# Shaping a nanobody against an Imm33-like protein

The starting design is a nanobody (VHH) that rests its CDR2 and CDR3 loops on an Imm33-like domain-containing protein from Asaia. All structures and binding effects described here are computed, not measured.

Target sequence: MILDIMQKSICQKYNSDFFPPMENDKVGISKNVREGARPLNGLRIKPEGDTSGWYIWGGMEMLNDDDFFLPLHYSHIPSWEKLIIPYLALAPGWRFLITENYEDVWFDFDTFQSILR

Starting nanobody: QVQLQESGGGLVQAGGSLRLSCAASGTTLRNYAVGWYRQAPGKERELVAGISGRPFKNYADSVKGRFTISRDNAKNTVYLQMNSLKPEDTAVYYCAVMRILVGGGVTPLRYWGQGTQVTVSS

Numbering is sequential along each chain, with no antibody scheme. Residues belong to the nanobody unless marked as the target's.

In CDR2, Arg54 forms a salt bridge with target Asp104, while Phe56 lies against target Pro39, Met60, Leu97, Thr99 and Tyr102. In CDR3, Met98, Ile100, Val106 and Pro108 gather around target Met62, and Val102 reaches target Ile45, Thr111 and Ser114. Framework residues Tyr37 and Leu47 meet target Glu61. This design is the current lead at the outset, and each variant is built on and compared with the lead of the moment.

## CDR3 and the surface around target Met62

Ile51Gly + Gly105Ala + Arg110Thr is predicted to weaken binding greatly. Arg110 donates a hydrogen bond to the backbone of target Met62, which the much shorter threonine probably cannot reach. Ile51 and Gly105 only graze the target. The variant has no reliable modelled pose, so its new contacts are unknown.

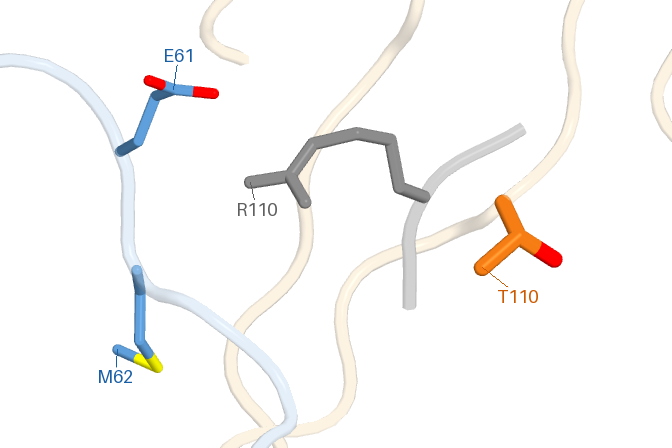
Arg110Thr near target Glu61 and Met62, laid onto the earlier design's pose, with the old side chain gray, the new one orange and target residues blue. These views use one predicted model apiece and draw its polar contacts as dashes; the discussion ignores those that don't recur across predictions.

Ile51Leu + Val106Thr + Thr107Phe + Pro108Asp is predicted to be very harmful. In the lead, Val106 touches target Tyr55, Met62 and Phe69, and Pro108 covers target Met62, Leu63 and Asn64. Placing a hydroxyl and a charge against this largely nonpolar surface could be costly, although the binding geometry is too uncertain to confirm it.

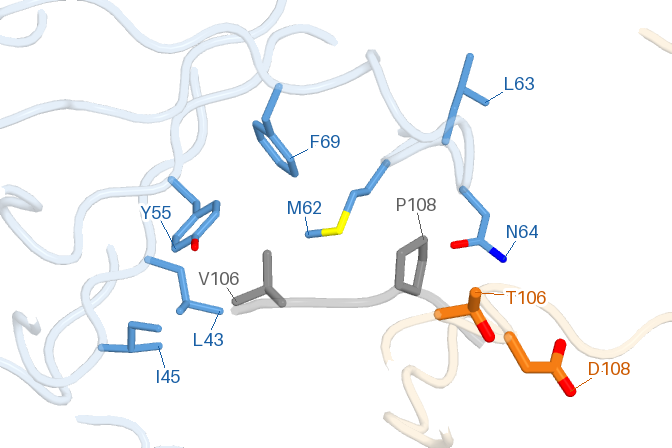
Val106Thr and Pro108Asp laid onto the earlier design's pose, near target Tyr55, Met62, Leu63, Asn64 and Phe69.

Asn58Arg + Gly105Asn + Val106Gly is expected to reduce affinity sharply. Glycine removes the side chain that meets target Tyr55 and Phe69, while a long, charged arginine replaces the asparagine beside target Met60. Either might matter, but no dependable pose emerges.

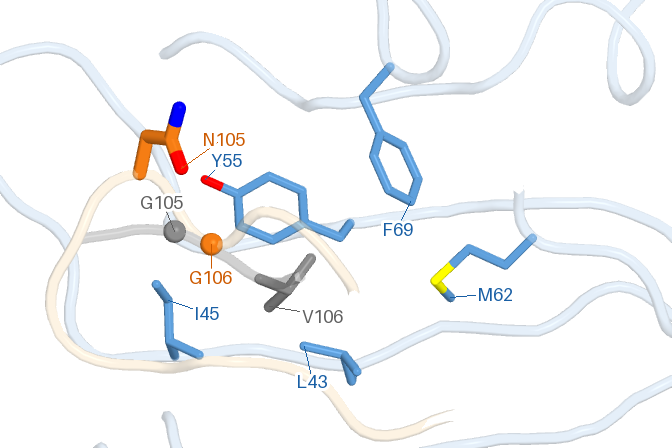
Val106Gly and Gly105Asn with target Ile45, Tyr55, Met62 and Phe69.

Tyr32Ala + Val102Ile + Gly104Ala + Val106Asp is predicted to weaken binding severely, and the nanobody cannot be placed with confidence. Tyr32 and Gly104 are marginal contacts, and Val102Ile is conservative. Aspartate at 106 is the natural suspect, since burying a carboxylate strips it of water. These losses suggest that 106 needs a hydrophobic side chain, though none isolates that position.

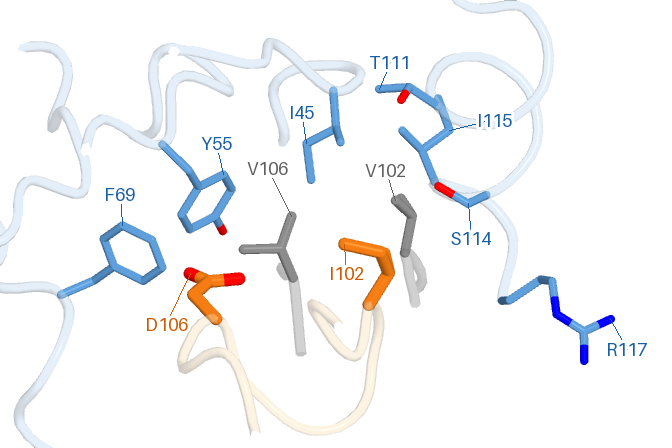
Val102Ile and Val106Asp with target Ile45, Tyr55, Phe69, Thr111 and Ser114.

## CDR2 and the neighbouring CDR3 contacts

Arg54Tyr alone is predicted to be very harmful. Arginine pairs with target Asp104 and lies against target Trp106, an arrangement suited to its flat, positively charged end. Tyrosine offers a flat surface without the charge. The modelled pose becomes unreliable, plausibly because the salt bridge anchors this loop.

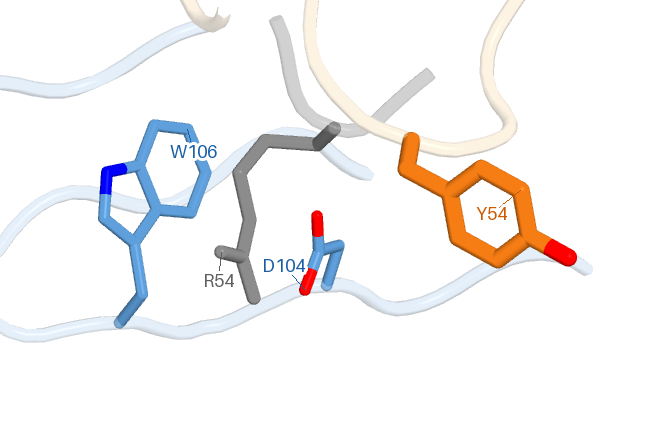
Arg54Tyr laid onto the earlier design's pose, beside target Asp104 and Trp106.

Phe56Tyr + Gly104Thr + Gly105Thr + Pro108Phe is predicted to strengthen binding, and becomes the current lead. Tyr56 keeps the contacts with target Pro39, Leu97 and Tyr102, while both threonines only brush the target. Phe108 reaches target Trp57, Met62 and Phe69, an aromatic-rich patch that a larger hydrophobic group may cover better than proline. Elsewhere, Asn31 gains a hydrogen bond to target Asp110, and Ile100 and Val106 leave target Met62. This comparison cannot apportion the credit.

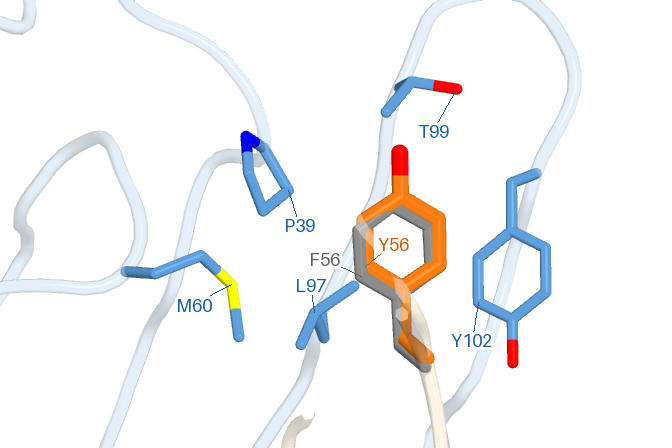
Phe56Tyr among target Pro39, Met60, Leu97, Thr99 and Tyr102.

Ser52Glu is expected to enhance affinity and is carried forward. Serine hardly reaches target Met60 and Leu97. The longer glutamate lays its carbon stem against target Pro39 and Leu97 and accepts a hydrogen bond from target Asn41, so it appears to fill unused space with matching chemistry. Surrounding contacts adjust too, with Ala33 meeting target Met60 as Asn58 leaves it.

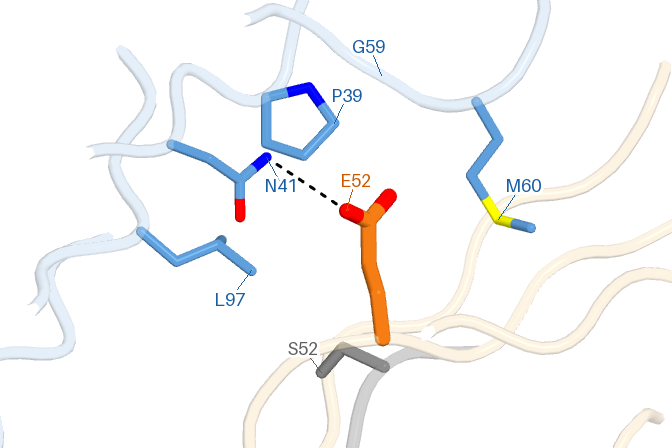
Ser52Glu with target Pro39, Asn41, Met60 and Leu97.

Asn31Asp + Val102Phe + Phe108Ile + Arg110His is predicted to weaken binding greatly. Aspartate replaces the hydrogen-bond partner of target Asp110 with a like charge. Phenylalanine may crowd target Leu43, which Val102 now touches, and histidine may fall short of the target Leu63 backbone that Arg110 now binds. Position 108 also shrinks. Without a trustworthy pose, these possibilities remain unresolved.

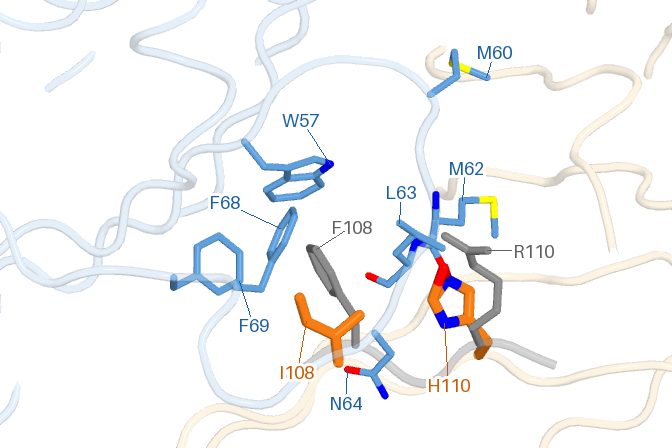
Arg110His and Phe108Ile near target Trp57, Leu63, Phe68 and Phe69.

Ile100Gln is expected to reduce affinity substantially. Isoleucine rests on target Trp57, whereas glutamine only skims target Leu43, Trp57 and Arg95. The whole pose shifts, and Leu47, Met98 and Val106 lose contacts. A hydrophobic side chain against this tryptophan seems to help seat the nanobody.

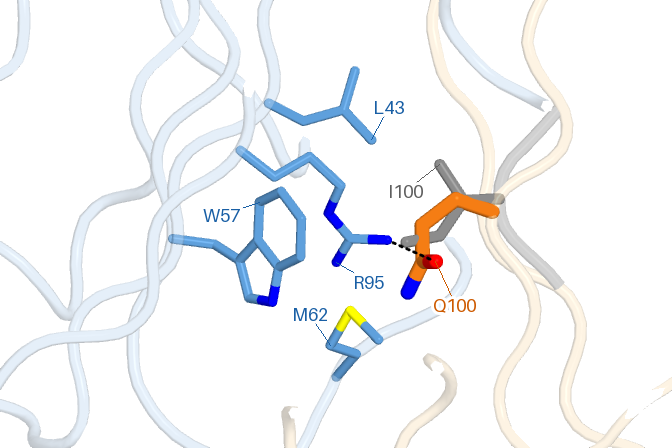
Ile100Gln with target Leu43, Trp57, Met62 and Arg95.

Ile51Pro + Arg54Gly + Val102Ala + Phe108Ala is predicted to be highly harmful, leaving no credible pose. It removes the salt bridge to target Asp104 and trims the side chains that cover target Leu43, Trp57 and Phe69. Proline may also distort the start of CDR2, so there are several possible causes.

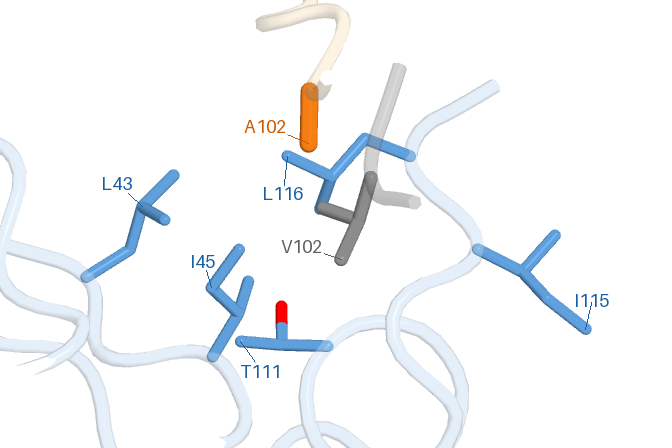
Val102Ala near target Leu43, Ile45, Thr111 and Ile115.

## The patch at target Pro39 and Tyr102, and the surrounding loops

Tyr56Phe is predicted to weaken binding. Both rings touch target Pro39, Leu97, Thr99 and Tyr102, so the contacts do not explain the difference. The reversal does show that the predictions prefer the hydroxyl in this lead, and Tyr56 stays.

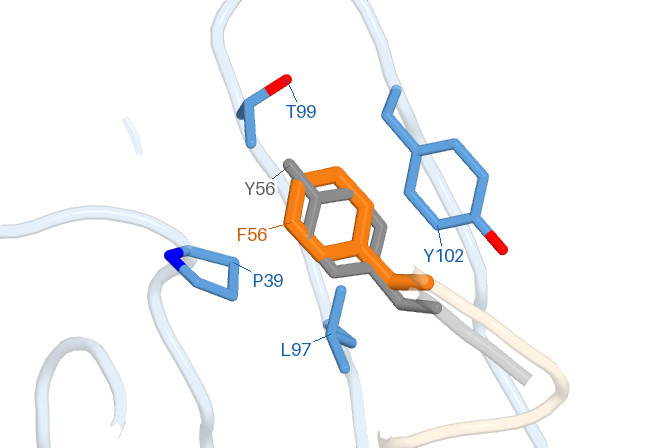
Tyr56Phe among target Pro39, Leu97, Thr99 and Tyr102.

Arg30Asn + Arg54Lys + Tyr56Phe + Arg110Glu is expected to reduce affinity drastically, with no well-defined pose. Besides repeating the unfavorable Tyr56Phe, it replaces both interface arginines. Lysine keeps the charge at 54 but lacks arginine's flat surface for target Trp106. Glutamate at 110 cannot donate a side-chain hydrogen bond to the backbone of target Leu63. Arg30 has no lasting contact to lose.

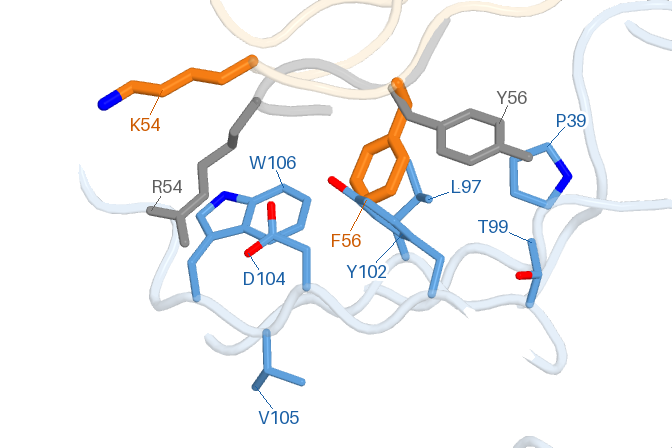
Tyr56Phe and Arg54Lys laid onto the earlier design's pose, near target Pro39, Leu97, Tyr102, Asp104 and Trp106.

Gly53Ser is predicted to be harmless but brings no gain, so it is not kept. Glycine sits loosely by target Leu97 and Trp106, and serine just as loosely by target Arg95 and Trp106. Arg54 gains contact with target Leu97 while Glu52 loses its hydrogen bond to target Asn41. These changes may offset each other, or that bond may be only part of what Glu52 offers.

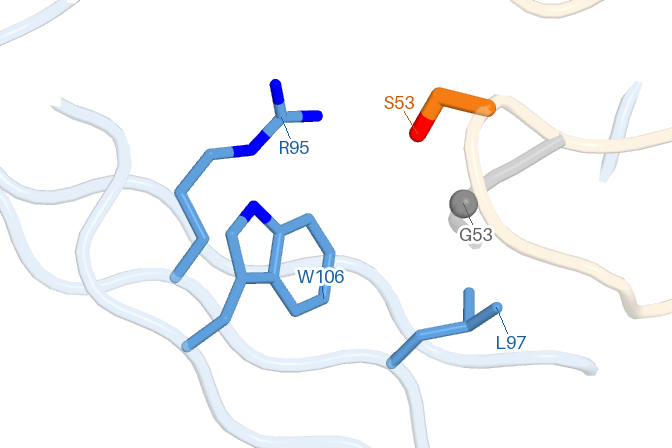
Gly53Ser beside target Arg95, Leu97 and Trp106.

Gly53Ile + Arg54Lys + Tyr56Arg + Leu101Tyr is predicted to be very harmful. It adds bulk at 53, alters the partner of target Asp104 and puts a charge where the Tyr56 ring covers target Pro39 and Leu97. Leu101 makes no steady contact. The resulting pose is too doubtful to show which mutation is responsible.

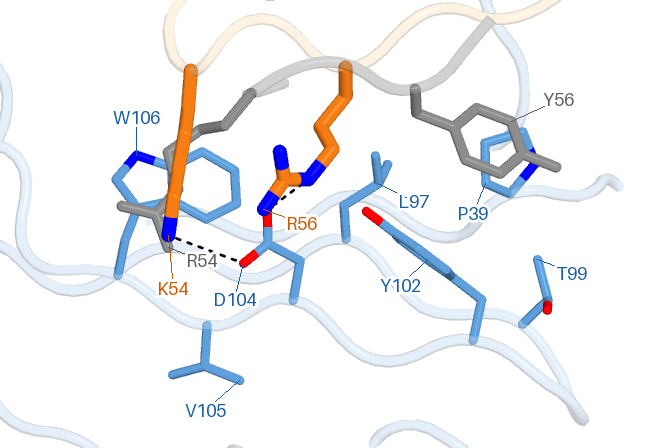
Tyr56Arg and Arg54Lys near target Pro39, Leu97, Tyr102, Asp104 and Trp106.

Arg30Asn + Pro55Gly + Phe108Ile is predicted to strengthen binding, and all three mutations enter the current lead. Neither Asn30 nor Gly55 holds a steady contact, and Pro55 only grazed target Tyr102. Ile108 keeps target Trp57 and Phe69 but gives up target Leu63 and Phe68. The contacts offer no clear reason for the gain, though glycine might let CDR2 settle more comfortably. Arg30Asn and Phe108Ile each appeared in a much poorer variant, which shows why a failed combination does not condemn every member.

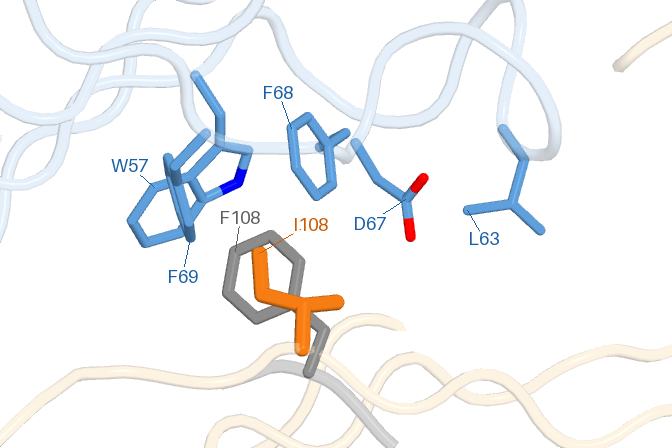
Phe108Ile with target Trp57, Leu63, Phe68 and Phe69.

Tyr56Asn is expected to reduce affinity greatly. Asparagine still touches target Leu97 and Tyr102 but loses target Pro39, and the hydrogen bond between Glu52 and target Asn41 disappears. Polarity alone evidently cannot replace tyrosine, whose broad ring probably both covers this patch and supports Glu52.

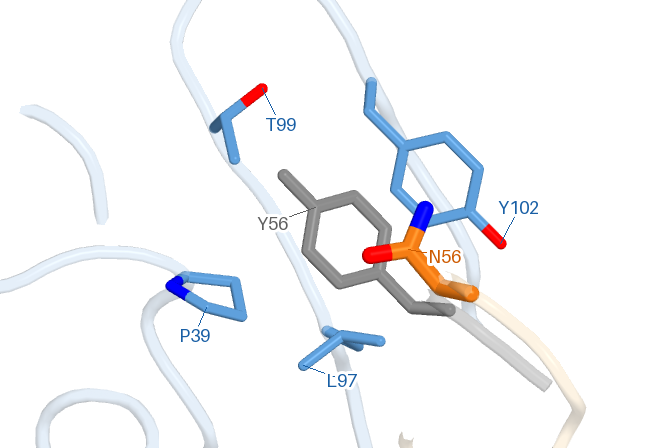
Tyr56Asn with target Pro39, Leu97, Thr99 and Tyr102.

## CDR3 around target Trp57 and Met60

Glu52Thr + Met98Thr + Ile108Phe is predicted to weaken binding. Thr52 touches target Met60 in place of target Pro39 and Asn41. Position 98 trades target Met60 for Met62, and Phe108 adds target Met62 and Phe68. The pose shifts, pulling Ala33 and Tyr37 away from target Met60. Losing glutamate's reach is a plausible cause, given its earlier benefit, but it is not isolated here.

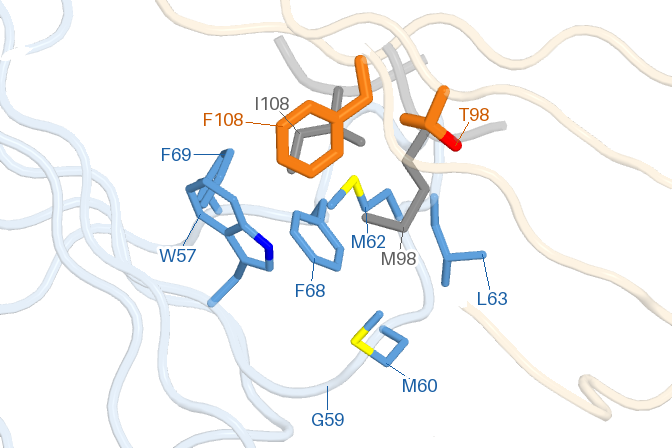
Ile108Phe and Met98Thr near target Trp57, Met60, Met62, Phe68 and Phe69.

Met98Val + Ile100Trp + Val102Ile is expected to leave affinity about unchanged, and the lead stands. Val98 meets target Leu63 instead of Met60. Trp100 keeps target Trp57 and adds target Leu43 and Arg95, while Ile102 lies against target Ile45, Thr111 and Ser114. This surface seems to accept hydrophobic groups of different sizes, although the extra contact earns no net gain.

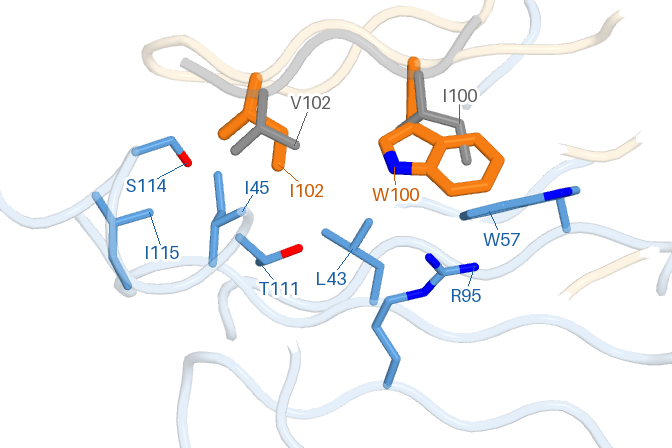
Val102Ile and Ile100Trp with target Leu43, Ile45, Trp57, Arg95, Thr111 and Ser114.

Met98Thr alone is predicted to be harmless, with no advantage that would displace the lead. Threonine gives up target Met60 and only brushes target Leu63. New hydrogen bonds, from Glu52 to the target Met60 backbone and from framework Trp112 to target Asp65, may compensate. This tolerance suggests that the loss with Glu52Thr + Met98Thr + Ile108Phe owes more to positions 52 or 108.

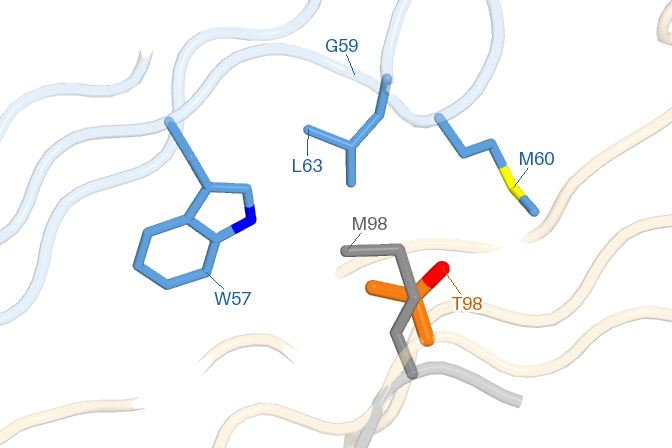
Met98Thr near target Trp57, Gly59, Met60 and Leu63.

## The assembled interface

The best design carries Arg30Asn + Ser52Glu + Pro55Gly + Phe56Tyr + Gly104Thr + Gly105Thr + Pro108Ile. It is predicted to bind far more strongly than the starting design, and its interface is modelled with confidence.

Final nanobody: QVQLQESGGGLVQAGGSLRLSCAASGTTLNNYAVGWYRQAPGKERELVAGIEGRGYKNYADSVKGRFTISRDNAKNTVYLQMNSLKPEDTAVYYCAVMRILVGTTVTILRYWGQGTQVTVSS

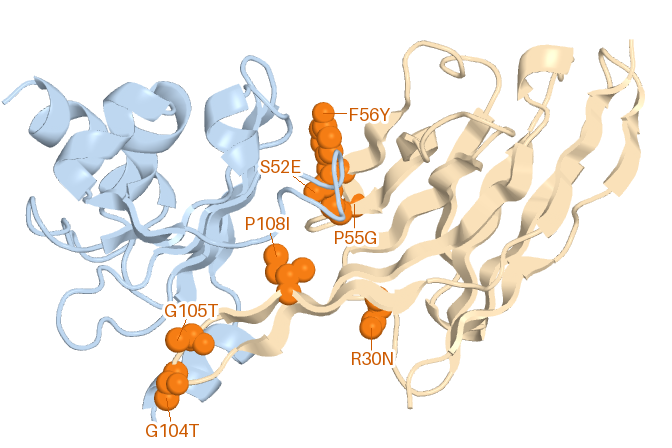
The whole final complex, with the target pale blue, the nanobody pale orange and the side chains that differ from the start as orange spheres.

In CDR2, the predictions favor arginine at 54 against target Asp104 and Trp106, tyrosine at 56 over target Pro39, Leu97 and Tyr102, and glutamate at 52 reaching target Pro39 and Asn41. Single mutations support each choice.

In CDR3, they favor hydrophobic side chains, most clearly at 100 against target Trp57. Combined mutations suggest the same for 108 by target Trp57 and Phe69, 106 by target Ile45 and Tyr55, and 102 by target Leu43 and Ser114. Ala33, Tyr37 and Leu47 complete the interface around target Met60. Position 98 tolerates smaller residues, and 53 accepts serine.

The predictions argue against removing the charge at 54, replacing the ring at 56 with a small polar group, or making 100 polar. More tentatively, they disfavor polar or tiny residues at 106 and 108, and any replacement of Arg110, which rests against target Leu63.